# Reading a nanobody interface on a HicA family toxin

Our starting design was a nanobody of 125 residues, and it had no reliably predicted way of sitting on its target, a bacterial addiction module toxin of the HicA family. Every structure and binding effect we will discuss came from calculation rather than experiment.

The target: MPKLPVVSGAEVIRALVRLGFLVVRQRGSHIVLRMGSSGCVVPNHKALKAGTLAGILKQADVSPDEFIKALRA

The starting nanobody: EVQLVESGGGLVQPGGSLRLSCAASGFPLKDYAVSWVRQAPGKGLEWIGRIWVLGRTDYNPSLKSLVTISRDNSKNTLYLQMNSLRAEDTATYYCARNKVYGDDIEAYLVYIFYWGQGTTVTVSS

Predicted starting complex, target first:
Amino acid sequence: MPKLPVVSGAEVIRALVRLGFLVVRQRGSHIVLRMGSSGCVVPNHKALKAGTLAGILKQADVSPDEFIKALRA
Amino acid sequence: EVQLVESGGGLVQPGGSLRLSCAASGFPLKDYAVSWVRQAPGKGLEWIGRIWVLGRTDYNPSLKSLVTISRDNSKNTLYLQMNSLRAEDTATYYCARNKVYGDDIEAYLVYIFYWGQGTTVTVSS
Repeated sequence: MPKLPVVSGAEVIRALVRLGFLVVRQRGSHIVLRMGSSGCVVPNHKALKAGTLAGILKQADVSPDEFIKALRA
Repeated sequence: EVQLVESGGGLVQPGGSLRLSCAASGFPLKDYAVSWVRQAPGKGLEWIGRIWVLGRTDYNPSLKSLVTISRDNSKNTLYLQMNSLRAEDTATYYCARNKVYGDDIEAYLVYIFYWGQGTTVTVSS
């Protein structure tokens, strides 16, 4: 099982947009994304804890493999 | 340069089926989620569905029983199979991919997509 990488909020947003999510709102340091019925909120911080990232991916219904591929494309 | 070219539209009778194609160039389809969208005459854009990077699909619930999205990575081509077509399915059909702005978060609020020119489907007796 690959561990989730240490990434910034901006890197997470870029990967999710590559997967088809749209940024629909910015509220301070938090960015709301949607794709169809899926969505999530990403803190725009310089480094996200692994638990925070795992939670975002679960909320967005994005598997770790999909995320890692999109992150590194 | 990123290009998307839709094809396969035409005149079809009610109840008929049609497969549309979206040929991509300038990027590998396997690396991006890509959507099908349509616009009926005088109406706004309606999202049909998407295929995700690893091949998972999801659909507009109102169209889910009528459409299937697939792709052929060796041909860099996305497909939309449509069945049981009705007059209200008359529209121009587009494939679309998000533009990626790196780390510029505010740029994503602009909603830029790469779009094809569209292919027109007419469902008529």

Residues are numbered sequentially along each chain, not by an antibody scheme. All replacements were in the nanobody's binding loops, CDR1 to CDR3, and each variant was compared with its parent, the best design up to that point.

## 1. Ala33→Leu/Tyr108→Ala

Ala33→Leu/Tyr108→Ala gave a predicted loss. CDR1 gained a larger hydrophobic side chain, while CDR3 gave up an aromatic ring. Neither parent nor variant had a dependable placement, so no contact could explain the result.

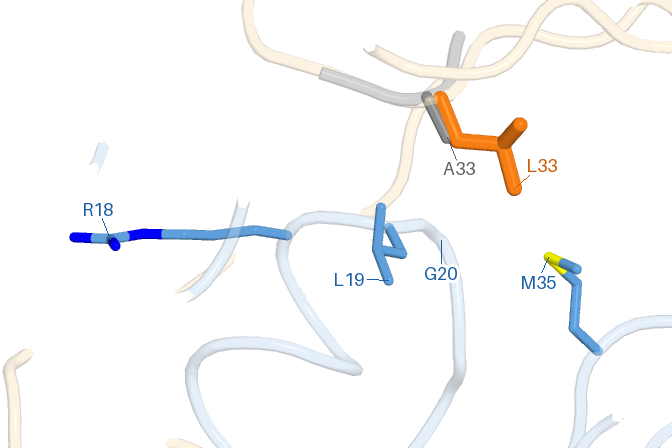
Ala33→Leu is shown with target Arg18, Leu19, Gly20 and Met35, with the old side chain gray, the new one orange and target residues blue. Throughout, dashed lines are the polar contacts of just the one model drawn; the discussion ignores those that don't recur across predictions.

## 2. Leu54→His/Lys99→Tyr

With Leu54→His/Lys99→Tyr, predicted affinity fell. A hydrophobic CDR2 side chain became a polar ring, and CDR3 traded a positive charge for an aromatic group. The nanobody's position remained uncertain.

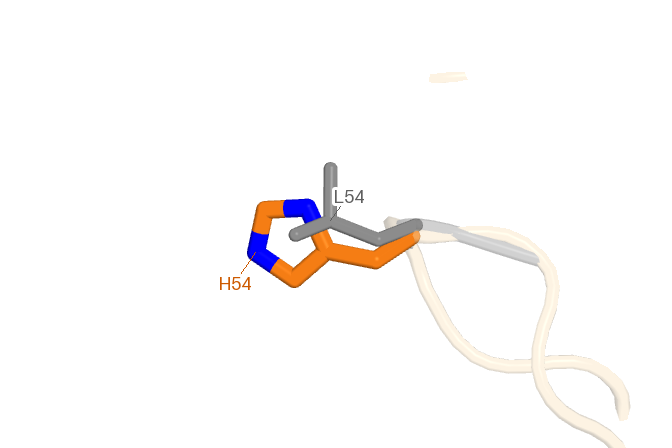
Leu54→His appears with the old binder laid onto the new pose and no target residue near enough to draw.

## 3. Leu54→Gln/Ile105→Met

Leu54→Gln/Ile105→Met was disfavored by the calculation. This time position 54 took an amide, and a branched CDR3 side chain became a flexible one. Without a settled binding mode, we could not say why that hurt.

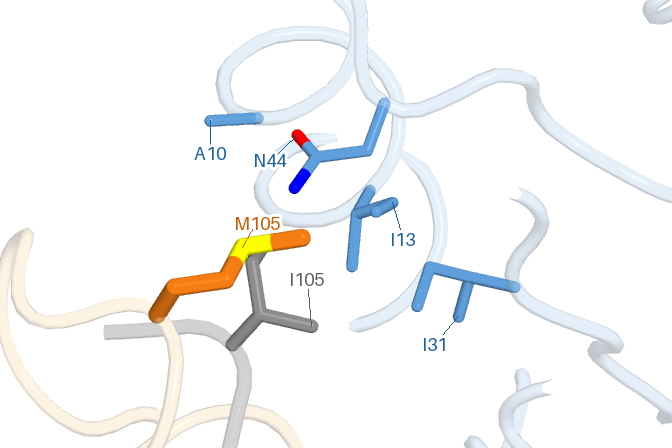
Ile105→Met is drawn with target Ala10, Ile13, Ile31 and Asn44.

## 4. Lys30→Gln/Tyr32→Val

The modelled interaction got weaker with Lys30→Gln/Tyr32→Val. Both replacements lay in CDR1, removing a charge and an aromatic ring, and again no trustworthy interface emerged.

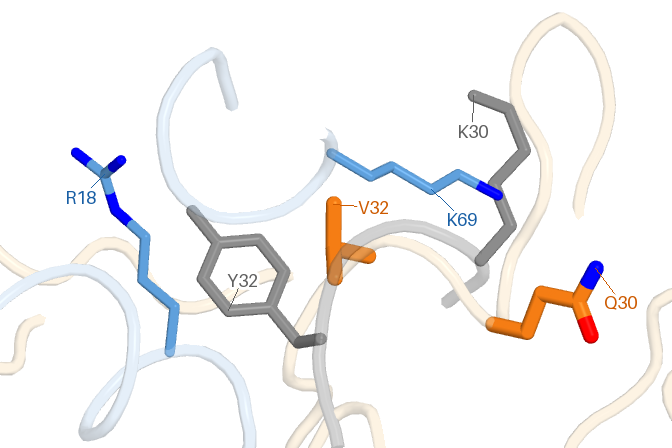
Lys30→Gln/Tyr32→Val is shown with target Arg18 and Lys69.

## 5. Arg50→Ile/Tyr111→Trp

Arg50→Ile/Tyr111→Trp was expected to be a weaker binder. CDR2 exchanged a charge for a hydrocarbon side chain, and CDR3 received a larger ring. The added hydrophobic surface did not give the nanobody a definite place on the toxin.

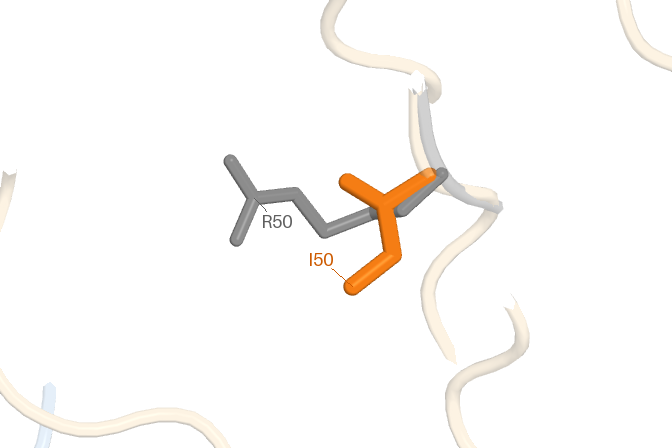
Arg50→Ile is seen with the old binder overlaid on the new pose and no target residue within drawing range.

## 6. Asn98→Phe/Asp103→Leu

Next came Asn98→Phe/Asp103→Leu, and predicted affinity dropped. Two polar CDR3 side chains became hydrophobic and gave up their capacity for hydrogen bonding. Whether that mattered was unclear, since the placement stayed unresolved.

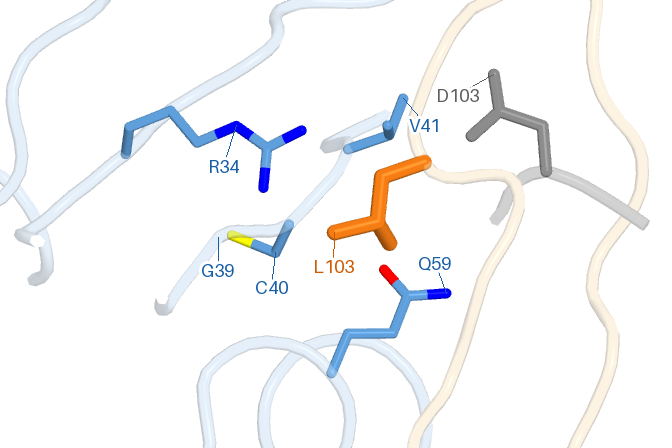
Asp103→Leu is drawn with target Arg34, Gly39, Cys40, Val41 and Gln59, the old binder laid onto the new pose.

## 7. Tyr32→Phe/Ile105→Leu

Tyr32→Phe/Ile105→Leu brought a predicted loss. These were conservative replacements, deleting a hydroxyl in CDR1 and moving a branch point in CDR3. There were no reliable contacts to interpret.

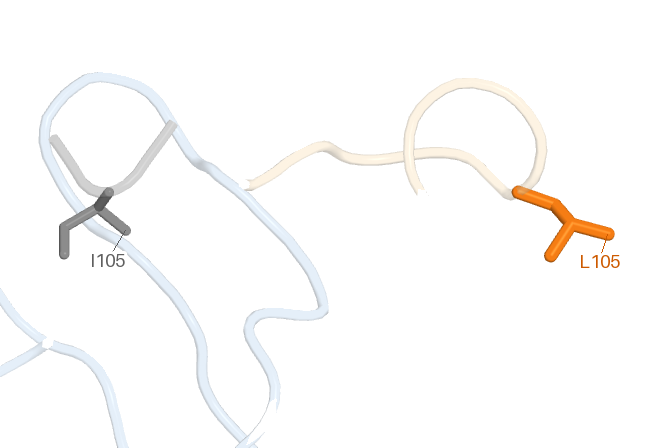
Ile105→Leu appears with the old binder superimposed on the new pose and no target residue close enough to show.

## 8. Tyr32→Phe/Trp52→Tyr

The calculation disfavored Tyr32→Phe/Trp52→Tyr. Both positions stayed aromatic, with a smaller ring at 52 in CDR2, and how the two proteins met was still in doubt.

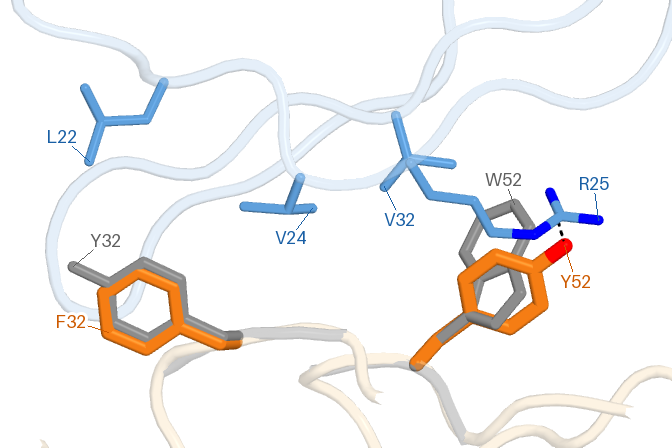
Tyr32→Phe/Trp52→Tyr is shown with target Leu22, Val24, Arg25 and Val32, the old binder overlaid on the new pose.

## 9. Tyr108→Trp/Phe113→Met

For Tyr108→Trp/Phe113→Met, the modelled interaction weakened. One CDR3 ring grew and another gave way to a flexible chain, without producing a convincing placement. The starting design remained the parent.

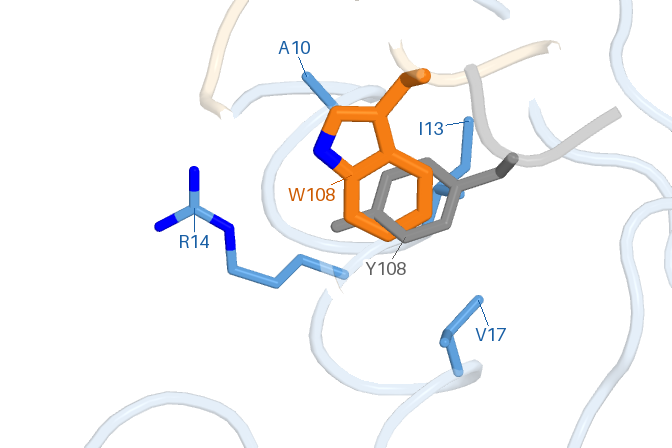
Tyr108→Trp is drawn with target Ala10, Ile13, Arg14 and Val17, the old binder laid onto the new pose.

## 10. Trp52→Arg/Tyr111→Pro

Trp52→Arg/Tyr111→Pro produced a large predicted gain. Where the parent had no settled position, we now had a defined interface. In CDR2, Arg52 formed a salt bridge with Glu66 on a target helix and a hydrogen bond to the backbone of target Asp61. Arginine suits such a site because its long side chain ends in a group that is both positive and a good hydrogen bond donor.

In CDR3, Pro111 only grazed target Leu22 and Val23. It may have helped by restricting the loop or removing an obstructive ring, but neither replacement was tested alone. Both were carried forward.

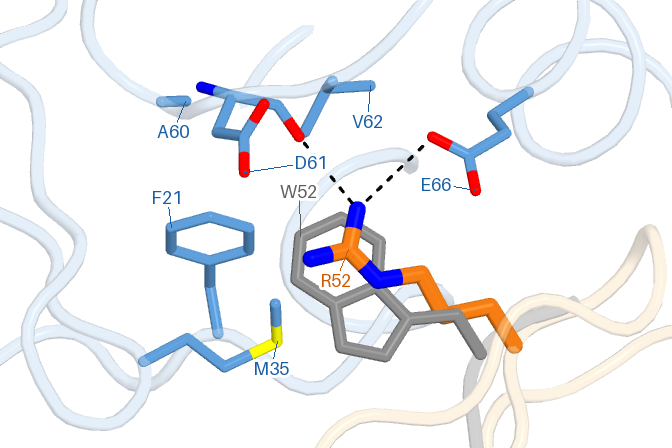
Trp52→Arg is shown with target Phe21, Met35, Ala60, Asp61, Val62 and Glu66.

## 11. Arg50→Ser/Asp103→Asn

Against this new parent, Arg50→Ser/Asp103→Asn lowered predicted affinity. Arg50 in CDR2 had rested against target Met35, whereas the short serine made no lasting contact. Asp103 in CDR3 had formed a salt bridge with target Arg14; asparagine offered a hydrogen bond instead and still lay against target Ala10. Binder Tyr108 also lost touch with target Val23.

Neutralizing position 103 did remove a negative charge near target Glu11, but that relief apparently could not offset the combined losses.

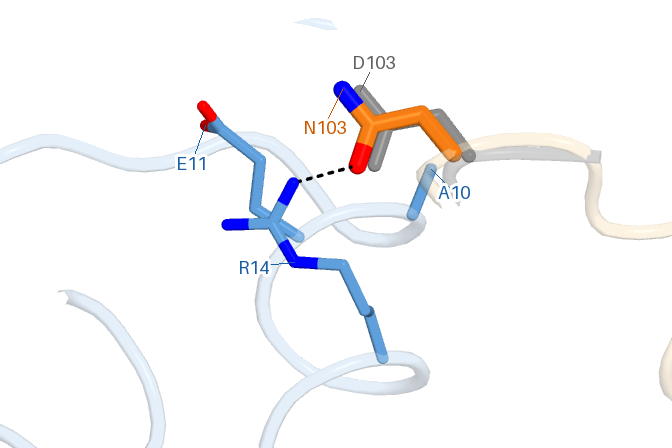
Asp103→Asn is drawn with target Ala10, Glu11 and Arg14.

## 12. Ala33→Tyr/Ile105→Tyr

Ala33→Tyr/Ile105→Tyr caused a large predicted loss. Tyr33 kept alanine's backbone hydrogen bond to target Arg18 and its packing against Leu19. It also reached target Gly20, Met35 and Glu66, hydrogen bonding to the last. Ile105 had nestled among target Ala10, Ile13, Ile31 and Asn44; tyrosine kept Ile31 and Asn44 and added a hydrogen bond to target Gln26.

Elsewhere, binder Tyr32 gained a hydrogen bond to target Arg18, and binder Arg52 and Val53 settled against target Glu66. Packing was lost between binder Leu54 and target Lys69, and between binder Asp103 and target Ala10. So new contacts did not guarantee a better fit. Perhaps one or both rings were too bulky to preserve the seating on the helices.

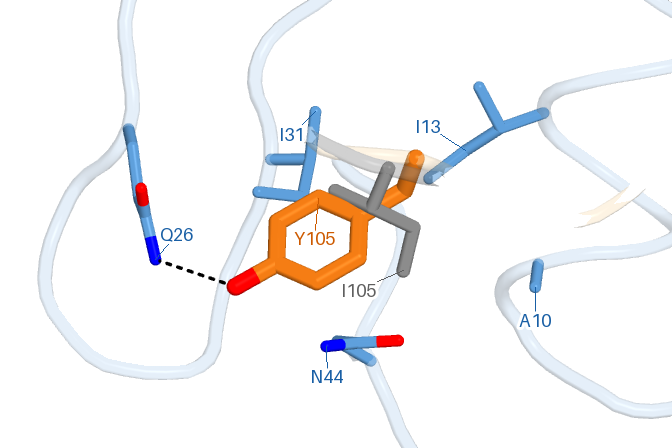
Ile105→Tyr appears with target Ala10, Ile13, Gln26, Ile31 and Asn44.

## 13. Asn98→Phe/Asp103→Asn

The Asn98→Phe/Asp103→Asn variant was expected to bind more weakly. Asn98 had touched target Val17 and hydrogen bonded to the backbone of target Val17 and Phe21. Phenylalanine spread over target Val17, Gly20, Phe21 and Leu22 but could not supply those bonds. Binder Pro111 also took over from Phe113 against target Leu22.

Covering backbone polar groups without giving them a partner was plausibly costly. However, Asn103 again reduced the salt bridge with target Arg14 to a hydrogen bond, so the blame could not be assigned.

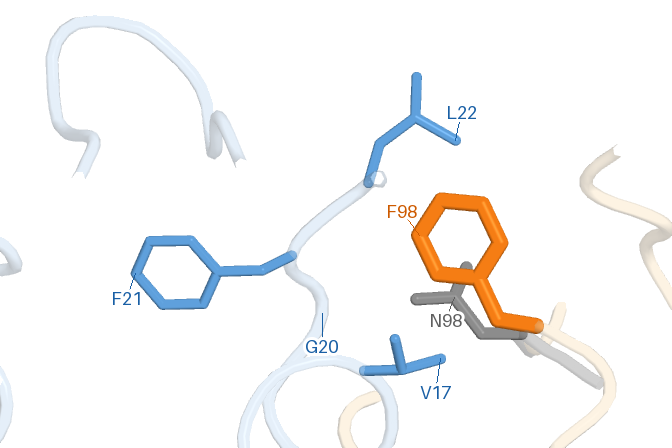
Asn98→Phe is shown with target Val17, Gly20, Phe21 and Leu22.

## 14. Lys30→Ser/Val110→Thr

With Lys30→Ser/Val110→Thr, predicted affinity rose. Lys30 in CDR1 had held its positive charge close to target Lys69, while the small, neutral serine merely brushed that residue. Position 110 in CDR3 had no persistent target contact as either valine or threonine.

Relief of charge repulsion was the likeliest explanation, although an indirect effect of Thr110 remained possible. This variant became the parent.

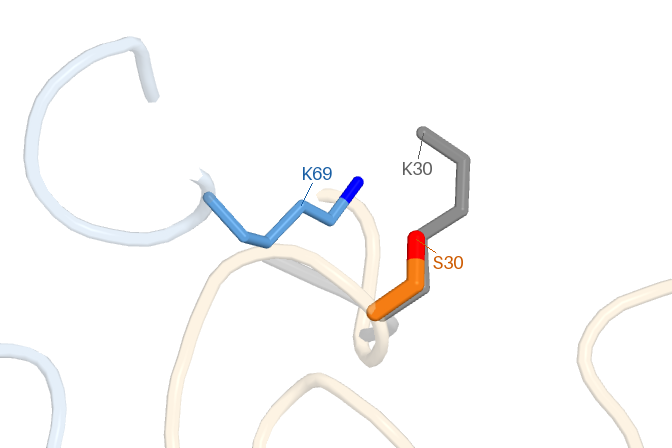
Lys30→Ser is drawn with target Lys69.

## 15. Leu29→Ile/Asp31→Asn

Leu29→Ile/Asp31→Asn left predicted affinity essentially unchanged. Neither side chain at 29 steadily engaged the target. Nearby in CDR1, Asn31 stayed against target Ala73 but lacked aspartate's salt bridge to target Lys69, and binder Val100 lost its packing against target Arg18.

The contacts did not explain this tolerance, though salt bridges can be worth little when water competes for the charges. The parent was kept.

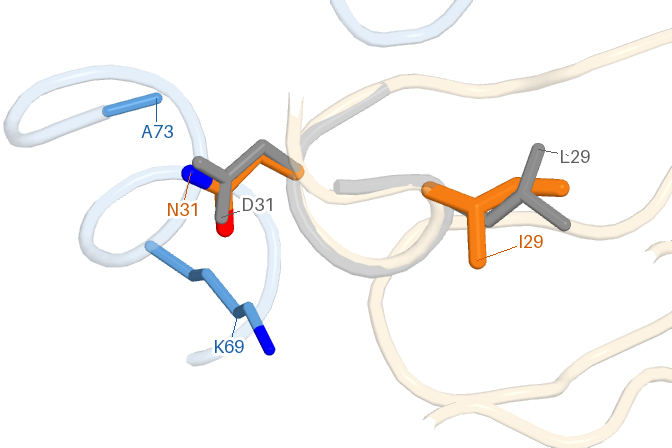
Leu29→Ile/Asp31→Asn appears with target Lys69 and Ala73.

## 16. Tyr108→Leu/Leu109→Ala

Tyr108→Leu/Leu109→Ala weakened the modelled interaction. Tyr108 in CDR3 had spanned Ile13 and Val17 on a target helix and Val23 on a target strand. Leucine reached only the helix, at Ile13 and Arg14. Ala109 packed against target Val23, where Leu109 had just skimmed Val23 and Gln26.

Binder Val100 picked up target Val17, but binder Asp103 and Ile105 came away from target Ala10 and Ile13, respectively. The rearranged loop seemed unable to make up for the missing ring.

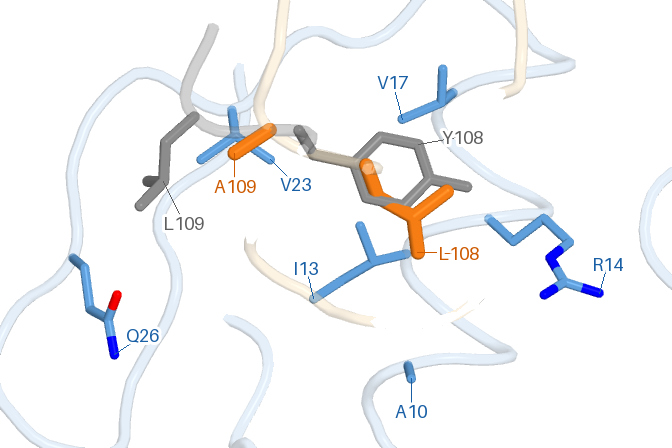
Tyr108→Leu/Leu109→Ala is shown with target Ala10, Ile13, Arg14, Val17, Val23 and Gln26.

## 17. Ser30→Thr/Tyr108→Leu

Ser30→Thr/Tyr108→Leu was disfavored by the calculation. Threonine, like serine, made only glancing contact with target Lys69. Leu108 retained target Ile13 but lost Val17 and Val23. Binder Val100 and Leu109 picked those up, respectively, while binder Asp103 lost target Ala10.

Leu108 had now accompanied a predicted loss with different partner replacements, which suggested, without isolating the effect, that tyrosine's broad ring suited this patch better.

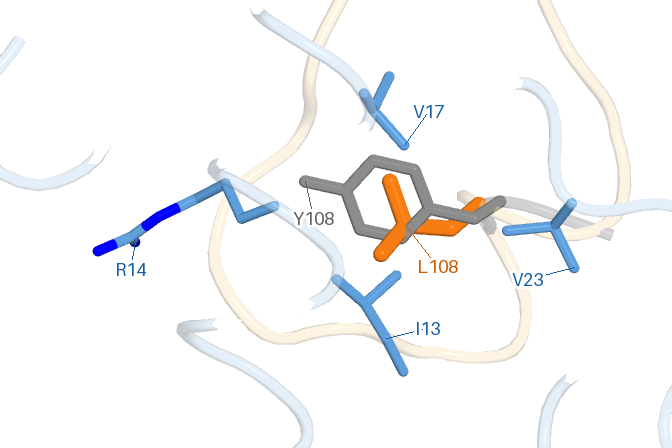
Tyr108→Leu is drawn with target Ile13, Arg14, Val17 and Val23.

## The resulting design and the target's preferences

The best design was variant 14, carrying Lys30→Ser/Trp52→Arg/Val110→Thr/Tyr111→Pro. It had a confidently modelled interface and was expected to be a far stronger binder than the start.

Its sequence: EVQLVESGGGLVQPGGSLRLSCAASGFPLSDYAVSWVRQAPGKGLEWIGRIRVLGRTDYNPSLKSLVTISRDNSKNTLYLQMNSLRAEDTATYYCARNKVYGDDIEAYLTPIFYWGQGTTVTVSS

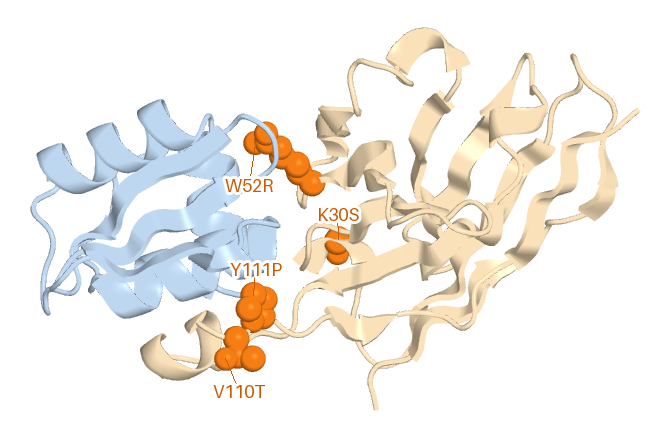
The whole final complex is shown with the target pale blue, the binder pale orange and the side chains that differ from the start as orange spheres.

So what did this target want? The predictions favored matched charges: binder Arg52 and Arg56 facing target Glu66 and Asp61, binder Asp103 facing target Arg14, and a small neutral residue at binder position 30 beside target Lys69. The salt bridge from binder Asp31 appeared dispensable.

They also favored well-sized packing groups. In CDR3, branched Ile105 and aromatic Tyr108 covered the hydrophobic surface around target Ile13, Phe113 met target Leu22, and the amide of Asn98 bonded to the target backbone. In the other loops, small Ala33 and Val53 lay against target Leu19, Leu54 along the helix bearing target Glu66, and Arg50 against target Met35.

Because replacements came in pairs, the cautions are inferences. The predictions argued against a positive charge near target Lys69, tyrosines at binder positions 33 and 105 together, leucine in place of binder Tyr108, and giving up the backbone bonds of binder Asn98 or the charge of binder Asp103.